Fitting an antibody Fv to a lactococcin 972 family bacteriocin

A tryptophan, offering both a broad aromatic ring and an accessible backbone, is the landmark of this site on a lactococcin 972 family bacteriocin from Streptomycetaceae. The binder is an antibody Fv with a heavy chain (HC) and a light chain (LC), each numbered sequentially. Every structure and every effect on binding here is computed by a predictive model, not measured.

Target sequence: MTFTINPSSKTMSPQRATESVGGGTWEYGSGIDGGSKSCWSNYVHPSLRHSATATIANAVDKEYADAGSWADAYVTAGLSYTCKAYWATY

Starting design: VH: QVQLQQSGAEVKKPGSSVKVSCKASGGTFNKNALSWVRQAPGQGLEWMGGILPRIGKTNYAQKFQGRVTITADESTSTAYMELSSLRSEDTAVYYCAQATKHTPAFKYWGKGTLVTVSS VL: SYVLTQPPSASGTPGQRVAISCSGSNSNVDIDGVHWYQQLPGAAPKLLIYSDDERPSGVPDRFSGSNSGTSASLAISRLQSEDEADYYCAARDYSLSVWVFGGGTKVTVL

This is the structural model for those sequences.
Amino acid sequence: MTFTINPSSKTMSPQRATESVGGGTWEYGSGIDGGSKSCWSNYVHPSLRHSATATIANAVDKEYADAGSWADAYVTAGLSYTCKAYWATY
Amino acid sequence: QVQLQQSGAEVKKPGSSVKVSCKASGGTFNKNALSWVRQAPGQGLEWMGGILPRIGKTNYAQKFQGRVTITADESTSTAYMELSSLRSEDTAVYYCAQATKHTPAFKYWGKGTLVTVSS
Amino acid sequence: SYVLTQPPSASGTPGQRVAISCSGSNSNVDIDGVHWYQQLPGAAPKLLIYSDDERPSGVPDRFSGSNSGTSASLAISRLQSEDEADYYCAARDYSLSVWVFGGGTKVTVL
């Protein structure tokens, strides 16, 4: 079982990234959605069951998916809070 | 529910290529890997390859590497399989199939496309 | 890659239980388990059992699956004439992300 924590973004600026990590593809970022801060974590692994997590303050979305399907997590909260994105395989 | 609609039957000559389409309706084309599986007359199922439509990443069975190209068009929710240098043993029904987020097996299947290779 | 081996045929009379085995050739790879497909004559395959023993919505409970390691089994209890079909096991080779199908088993209802 592998857990990896993304180095969190501490900035208010929109950020988007795509990385090959843990044998899968990870897309994550933060931005503005209707006056709120948005945070997303999307992960797909070709052969392992996996998850993606997005958090801001007390808002958490953790999504699981089987191999070959995207786990897409998304939350919003106040603009001053930090977006954190995570992925995991099982 | 998801439906996979495939293009019609084709008759091809040896040495030519065929391109079969698979259009998904009802939801989640870009969220799930899509595969191509063939079945020669009287034979079993044979996986050819698949694609992750959102990022275009492909994986092919070794037997077909170099002859098969799988592509996807997110805007039309359509996948394509092109098989080149056709031979008589490529005569088969070609299926598209798709797993889902919580079912790690082919839950959705197209009805198949018969490709006949004859001179 | 590895091979999944099934008996080429199986038979029973209505009301009987029929079991079909699926065994691997060289590997004990079992990440997502073994899946089973039914193919009626002239039709596309249909998912019957996934991940060894999970039954999709709409599949009758007389279809069941199990796995004891490198050998999986599909069982059809209370066999009915509409169960006459070809049955395929399948599994993913997790290291290569490829799919493998068994050779298929023709079930005949006598």

The tryptophan is target W70, at the end of a loop that begins at D66 and is flanked by strands carrying the acidic E63 and D72. The three HC complementarity-determining regions (CDRs) gather around this stretch, while CDR-L3 meets a second target loop, P46 to L48. Each round makes one or more swaps in the best design so far and is compared with it.

Round 1 combines HC N32->Y in CDR-H1 with HC K101->R in CDR-H3, and the variant ranks far lower. HC N32 originally hydrogen bonds to target S69. HC K101 forms a salt bridge with target E63, lies against A65 and shares a backbone hydrogen bond with D66. The variant has no reliable pose. Both new side chains are larger, so crowding is plausible, but neither can be blamed alone.

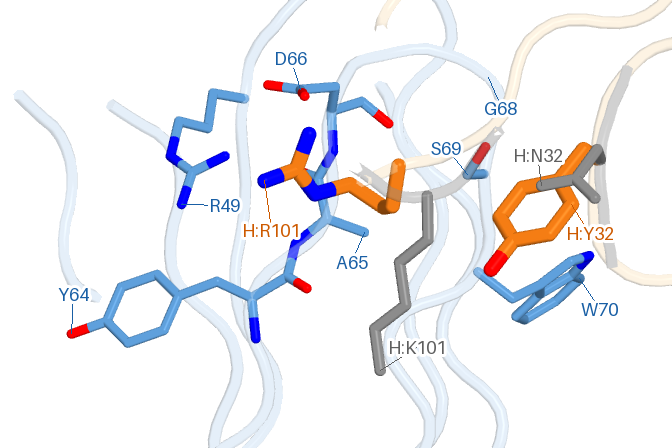
HC N32->Y and K101->R are overlaid on the earlier pose near target D66, S69 and W70, with old side chains gray, new ones orange and target residues blue. In every panel, a dashed line is a polar contact in that particular model; the text counts only contacts that most of the models share.

Round 2 makes two CDR-L3 swaps, LC R92->W and LC Y94->D, which are predicted to diminish binding greatly. LC R92 hydrogen bonds to the backbone of target P46 and rests on S47, while LC Y94 bonds to target S47 through backbone and leans on L48. Afterwards the Fv cannot be placed with confidence. Tryptophan may fail to reproduce arginine's bond, and aspartate may be a poor neighbor for leucine.

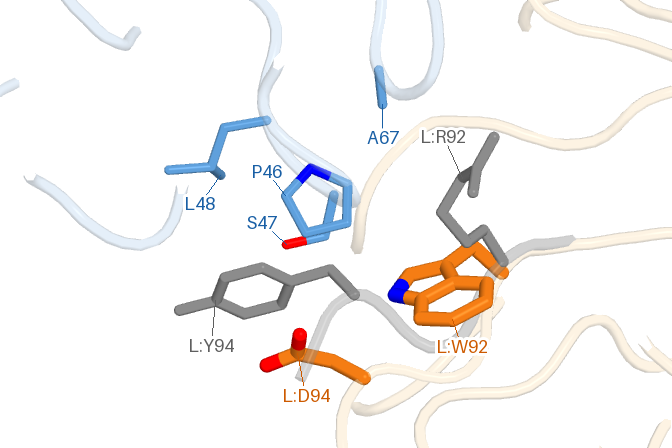
LC R92->W and Y94->D are overlaid on the earlier pose beside target P46, S47 and L48.

In round 3, the single swap HC P104->R is expected to reduce affinity sharply. This CDR-H3 proline sits against target D66. An arginine might seem a natural partner for that acid, yet no dependable complex emerges. Proline's compact ring probably fits the space, or holds the loop's shape, in a way that a long, flexible side chain cannot.

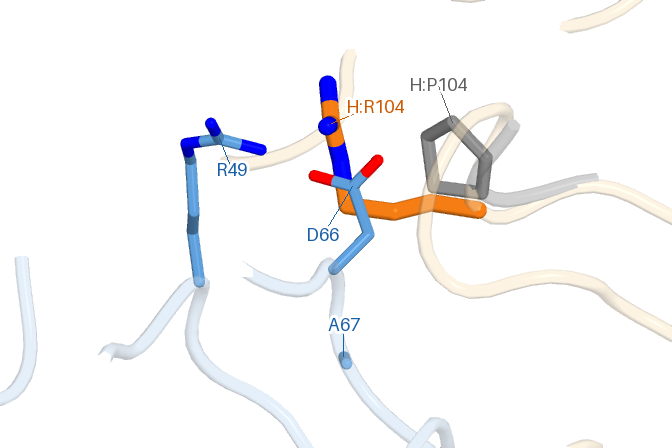
HC P104->R is overlaid on the earlier pose near target R49, D66 and A67.

Round 4 tries LC I31->T in CDR-L1 and ranks about the same. The isoleucine only grazes target L48, and the smaller, more polar threonine makes no lasting contact, so there appears to be little to lose here.

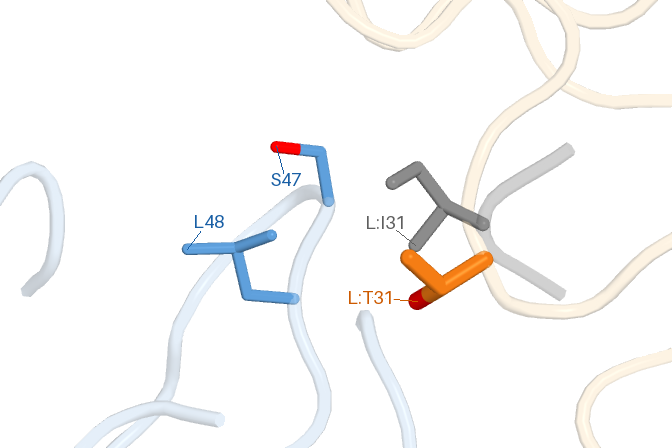
LC I31->T is shown with target S47 and L48.

Round 5 pairs HC T103->S with LC Y94->F, leaving predicted binding essentially unchanged. In CDR-H3, a glancing contact with target D66 becomes a backbone hydrogen bond. LC F94 rests on target S47, whereas the tyrosine had a backbone bond there and lay against L48. The changes may offset each other, or both may be minor.

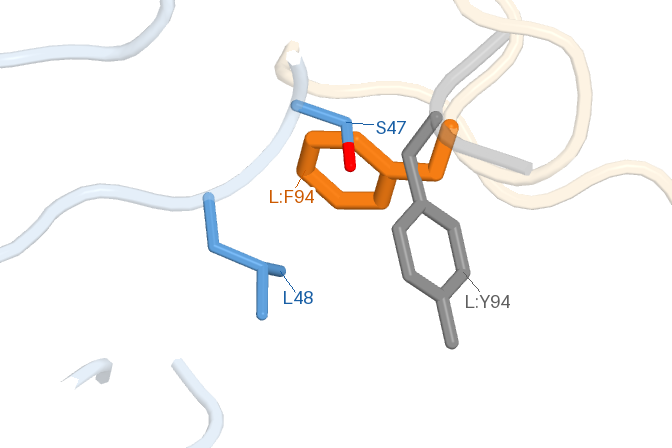
LC Y94->F is shown beside target S47 and L48.

With HC N30->W in round 6, expected affinity stays about level. This CDR-H1 position only brushes target W70 before and after, so the added ring finds no stacking partner. A salt bridge appears between HC R54 and target E27 without evident benefit.

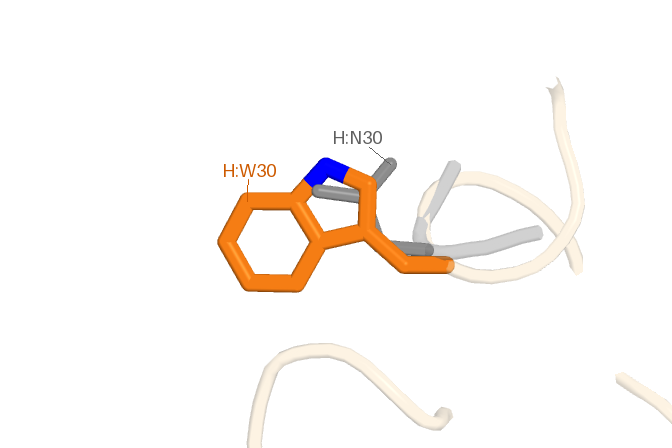
HC N30->W is shown, with no target residue near enough to draw.

Round 7 introduces HC A33->L, which ranks lower. The CDR-H1 alanine nestles against target G68, and their backbones share a hydrogen bond. With leucine, the pose becomes uncertain. Glycine allows a very close approach, which a branched side chain probably obstructs. The starting design remains the best so far.

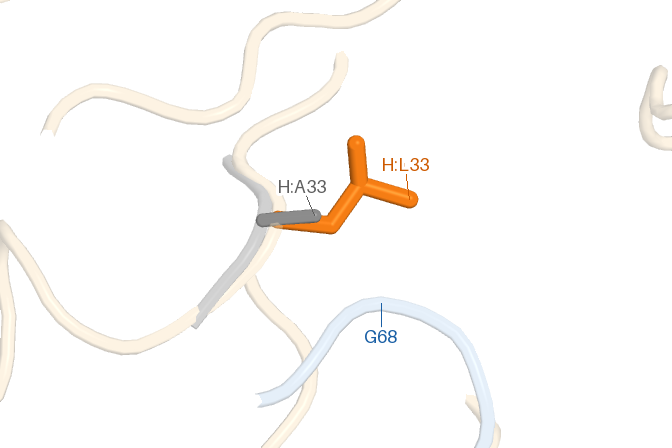
HC A33->L is shown opposite target G68.

Round 8 brings together HC N32->H, HC A99->N and LC D52->N, and is predicted to boost binding. HC H32 keeps the hydrogen bond to target S69. In CDR-H3, HC A99 had no stable contact, but the asparagine bonds to both target S69 and the backbone of A67. LC position 52, in CDR-L2, engages the target in neither form. The new amide at HC 99 is an attractive explanation, although no variant isolates it. All three swaps are carried forward.

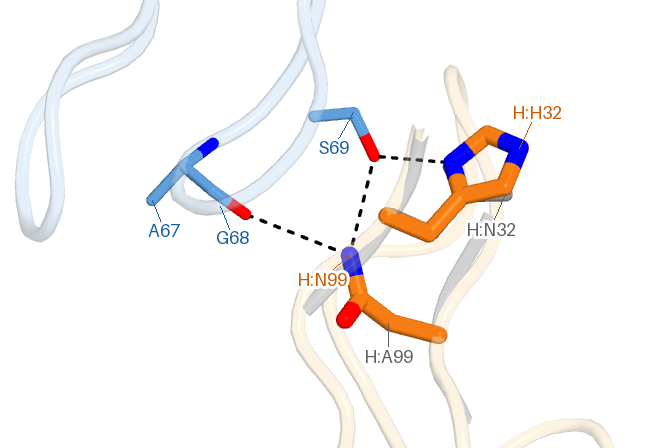
HC N32->H and A99->N are shown with target A67, G68 and S69.

Round 9 tests HC H32->N, LC Y94->R and LC S97->G, and the ranking hardly moves. Asparagine bonds to target S69 as histidine does. LC position 94 trades contact with target L48 for a backbone hydrogen bond to S47, and LC position 97, which skimmed target P46 and S47, now skims only S47. Either polar residue seems workable at HC 32, though the other swaps could mask a difference. None is kept.

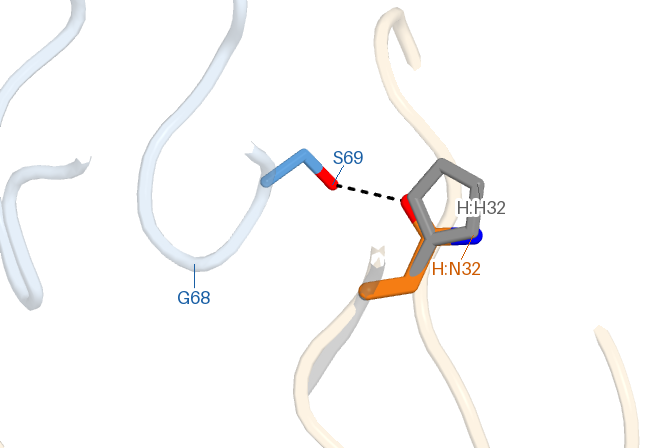
HC H32->N is shown near target G68 and S69.

In round 10, HC K31->Q and HC H102->M together are expected to reduce affinity. In the best design so far, HC K31 pairs its backbone with that of target W70 and forms a salt bridge with D72. Neutral glutamine keeps only the backbone bond. HC position 102 goes from faint contacts with target Y64 and D66 to a faint one with D66, and HC K101 gains contact with target S69. The lost charge pair is the likelier cause, but the swaps are not tested separately.

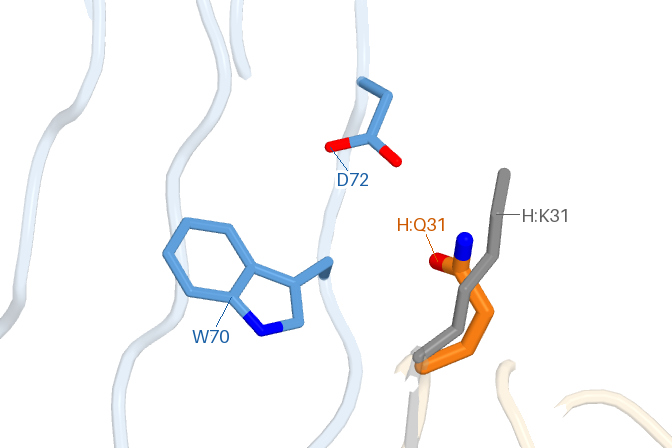
HC K31->Q is shown with target W70 and D72.

Round 11 makes the CDR-H2 swap HC I55->T, and the design ranks lower. Both residues lie against target T25 and W70, and HC K57 even gains a hydrogen bond to target T25, so the contacts alone do not explain the drop. Isoleucine's larger nonpolar surface may cover the tryptophan better.

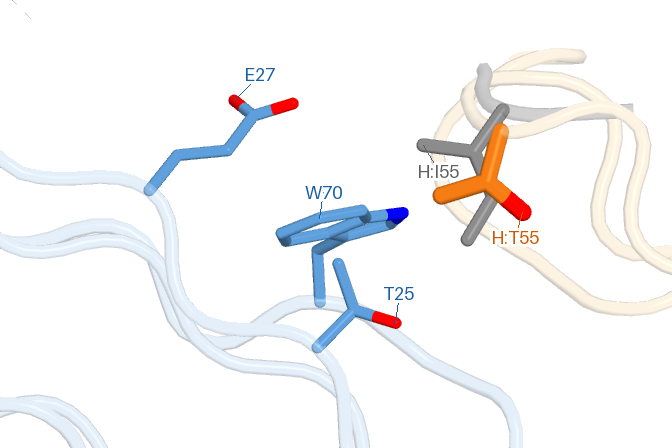
HC I55->T is shown near target T25, E27 and W70.

Round 12, LC I31->L, has no appreciable effect on predicted binding. Neither isomer holds a contact with the target, which agrees with the earlier tolerance of threonine. The round 8 design stays in place.

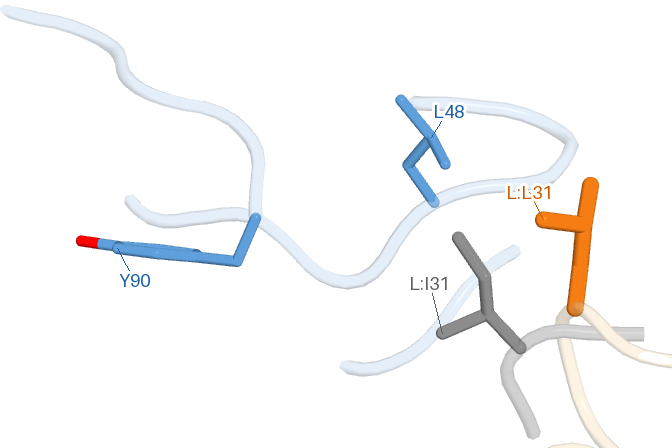
LC I31->L is shown with target L48 and Y90.

Round 13 combines HC H32->A, HC K101->S and HC P104->H, and is predicted to diminish binding severely. The old residues supply a hydrogen bond to target S69, the salt bridge to E63 and contacts with A65 and D66. The variant yields no trustworthy pose. Alanine's side chain cannot hydrogen bond, serine lacks lysine's reach and charge, and histidine lacks proline's rigidity, so any of them could contribute.

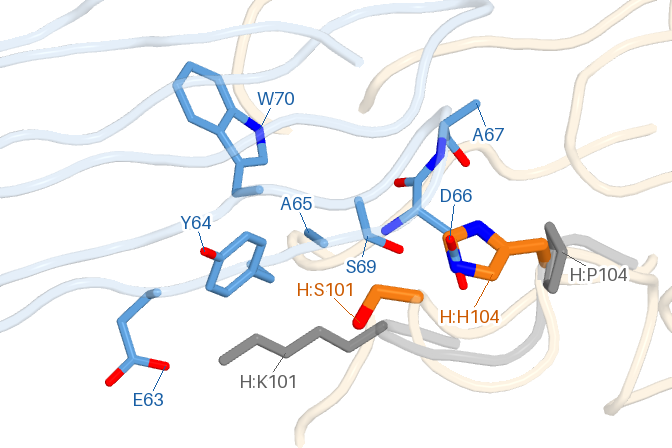
HC K101->S and P104->H are overlaid on the earlier pose near target E63, A65, D66 and A67.

In round 14, HC R54->N with HC K101->L ranks far lower. HC R54, in CDR-H2, lies on target W70 and pairs with D72, while HC K101 pairs with target E63. The new complex is too uncertain to interpret, but removing positive charges opposite both acids is a plausible cause. Every variant that replaces HC K101 fares badly, although each also carries another swap.

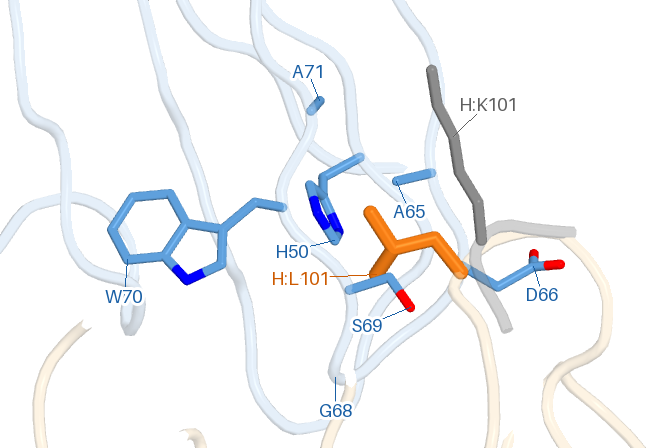
HC K101->L is overlaid on the earlier pose near target A65, D66 and S69.

Round 15 joins HC T100->S to LC Y94->R, a pair expected to enhance affinity. In CDR-H3, serine retains threonine's backbone hydrogen bond to target S69. The LC arginine gives up tyrosine's contact with target L48 without finding a stable partner, and HC N99 loses its bond to target S69. These contacts do not account for the gain, and neither swap can claim it alone. Both are carried forward.

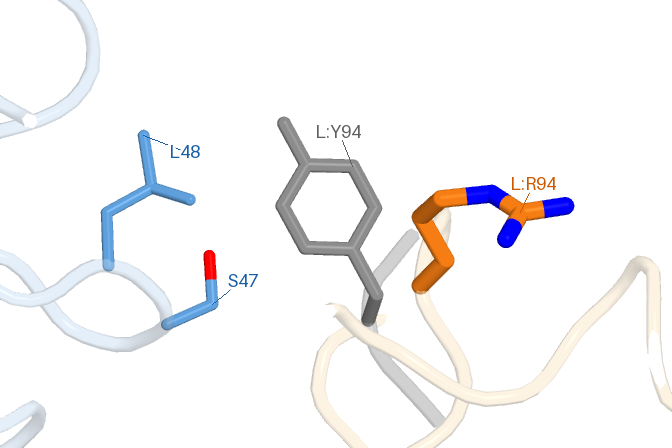
LC Y94->R is shown beside target S47 and L48.

Round 16 makes the CDR-L1 swap LC D30->G, which ranks higher and is kept. The aspartate just reaches target S47, while glycine has no persistent contact. HC L52 also loses its contact with target G68. Again the contacts offer no explanation. Removing a negative charge near a site with several acids, or freeing the loop's backbone, might help.

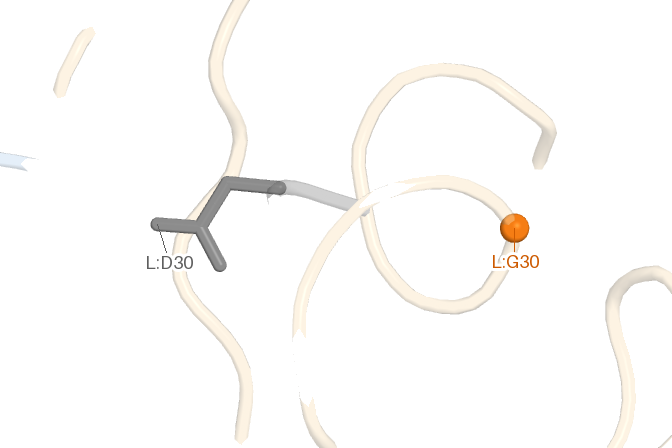
LC D30->G is shown with the old binder overlaid on the new pose and no target residue near enough to draw.

Round 17 tries HC R54->K, and expected affinity is much the same. Lysine still lies on target W70 but forms its salt bridge with E27 instead of D72, and HC K31 now also rests on the tryptophan. A long, positive side chain apparently serves with either acid. The arginine is retained.

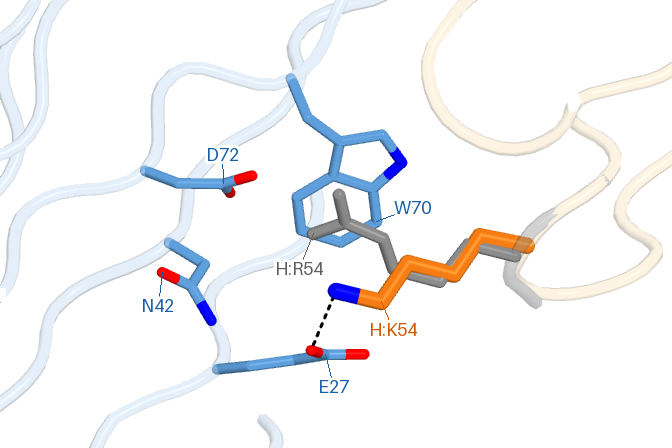
HC R54->K is shown among target E27, N42, W70 and D72.

Round 18 applies HC S100->T and LC R94->Y, and the variant ranks far lower. The backbone bond from HC position 100 to target S69 persists, and HC N99 regains its own bond to that serine. LC R94 lightly touches target S47 and L48, whereas tyrosine holds no contact. So large a fall is not evident from these changes, but reversing the round 15 pair supports its value and shows that an extra hydrogen bond need not raise the ranking.

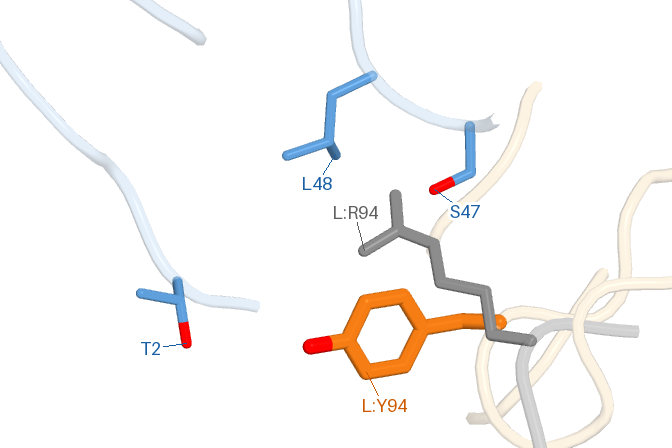
LC R94->Y is shown with target T2, S47 and L48.

The best design overall comes from round 16. It carries HC N32->H, A99->N and T100->S with LC D30->G, D52->N and Y94->R, ranks far higher than the start, and has a confidently predicted interface.

Final design: VH: QVQLQQSGAEVKKPGSSVKVSCKASGGTFNKHALSWVRQAPGQGLEWMGGILPRIGKTNYAQKFQGRVTITADESTSTAYMELSSLRSEDTAVYYCAQNSKHTPAFKYWGKGTLVTVSS VL: SYVLTQPPSASGTPGQRVAISCSGSNSNVGIDGVHWYQQLPGAAPKLLIYSNDERPSGVPDRFSGSNSGTSASLAISRLQSEDEADYYCAARDRSLSVWVFGGGTKVTVL

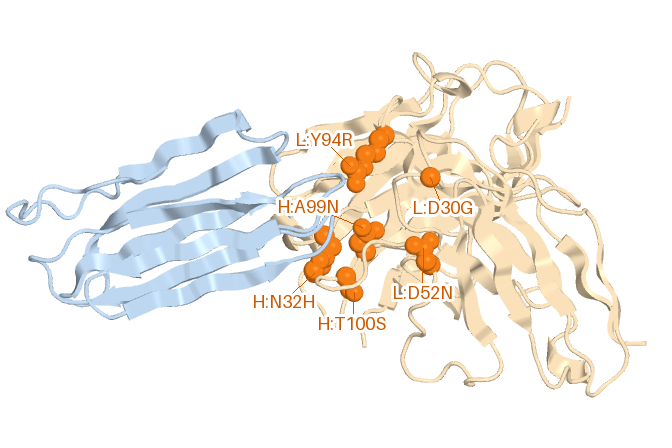
The whole final complex is shown with the target pale blue, the binder pale orange and side chains that differ from the start as orange spheres.

The predictions favor a binder whose HC closely follows the target loop from D66 to W70. HC K31, A33 and K101 pair their backbones with target W70, G68 and D66, respectively. A small residue suits HC 33, proline suits HC 104, and a modest hydrogen-bonding side chain, histidine or asparagine, suits HC 32 opposite target S69. Asparagine at HC 99 adds a bond to the backbone of target A67.

Around that loop, they favor long, positive side chains at HC 31, 54 and 101, facing target D72 and E63, with E27 an alternative partner for HC 54. Nonpolar HC I55 covers target T25 and W70, and HC L52 rests on target V44. On the LC, R92 keeps contact with target S47. Glycine at LC 30 and the combination of HC S100 with LC R94 are also favored, for reasons the contacts leave open, while HC 30 and LC 31 tolerate the swaps tried.

The changes to avoid, by these predictions, are added bulk at HC 33 or 104, a small polar residue at HC 55, and combinations that replace HC K31, HC K101 or LC R92.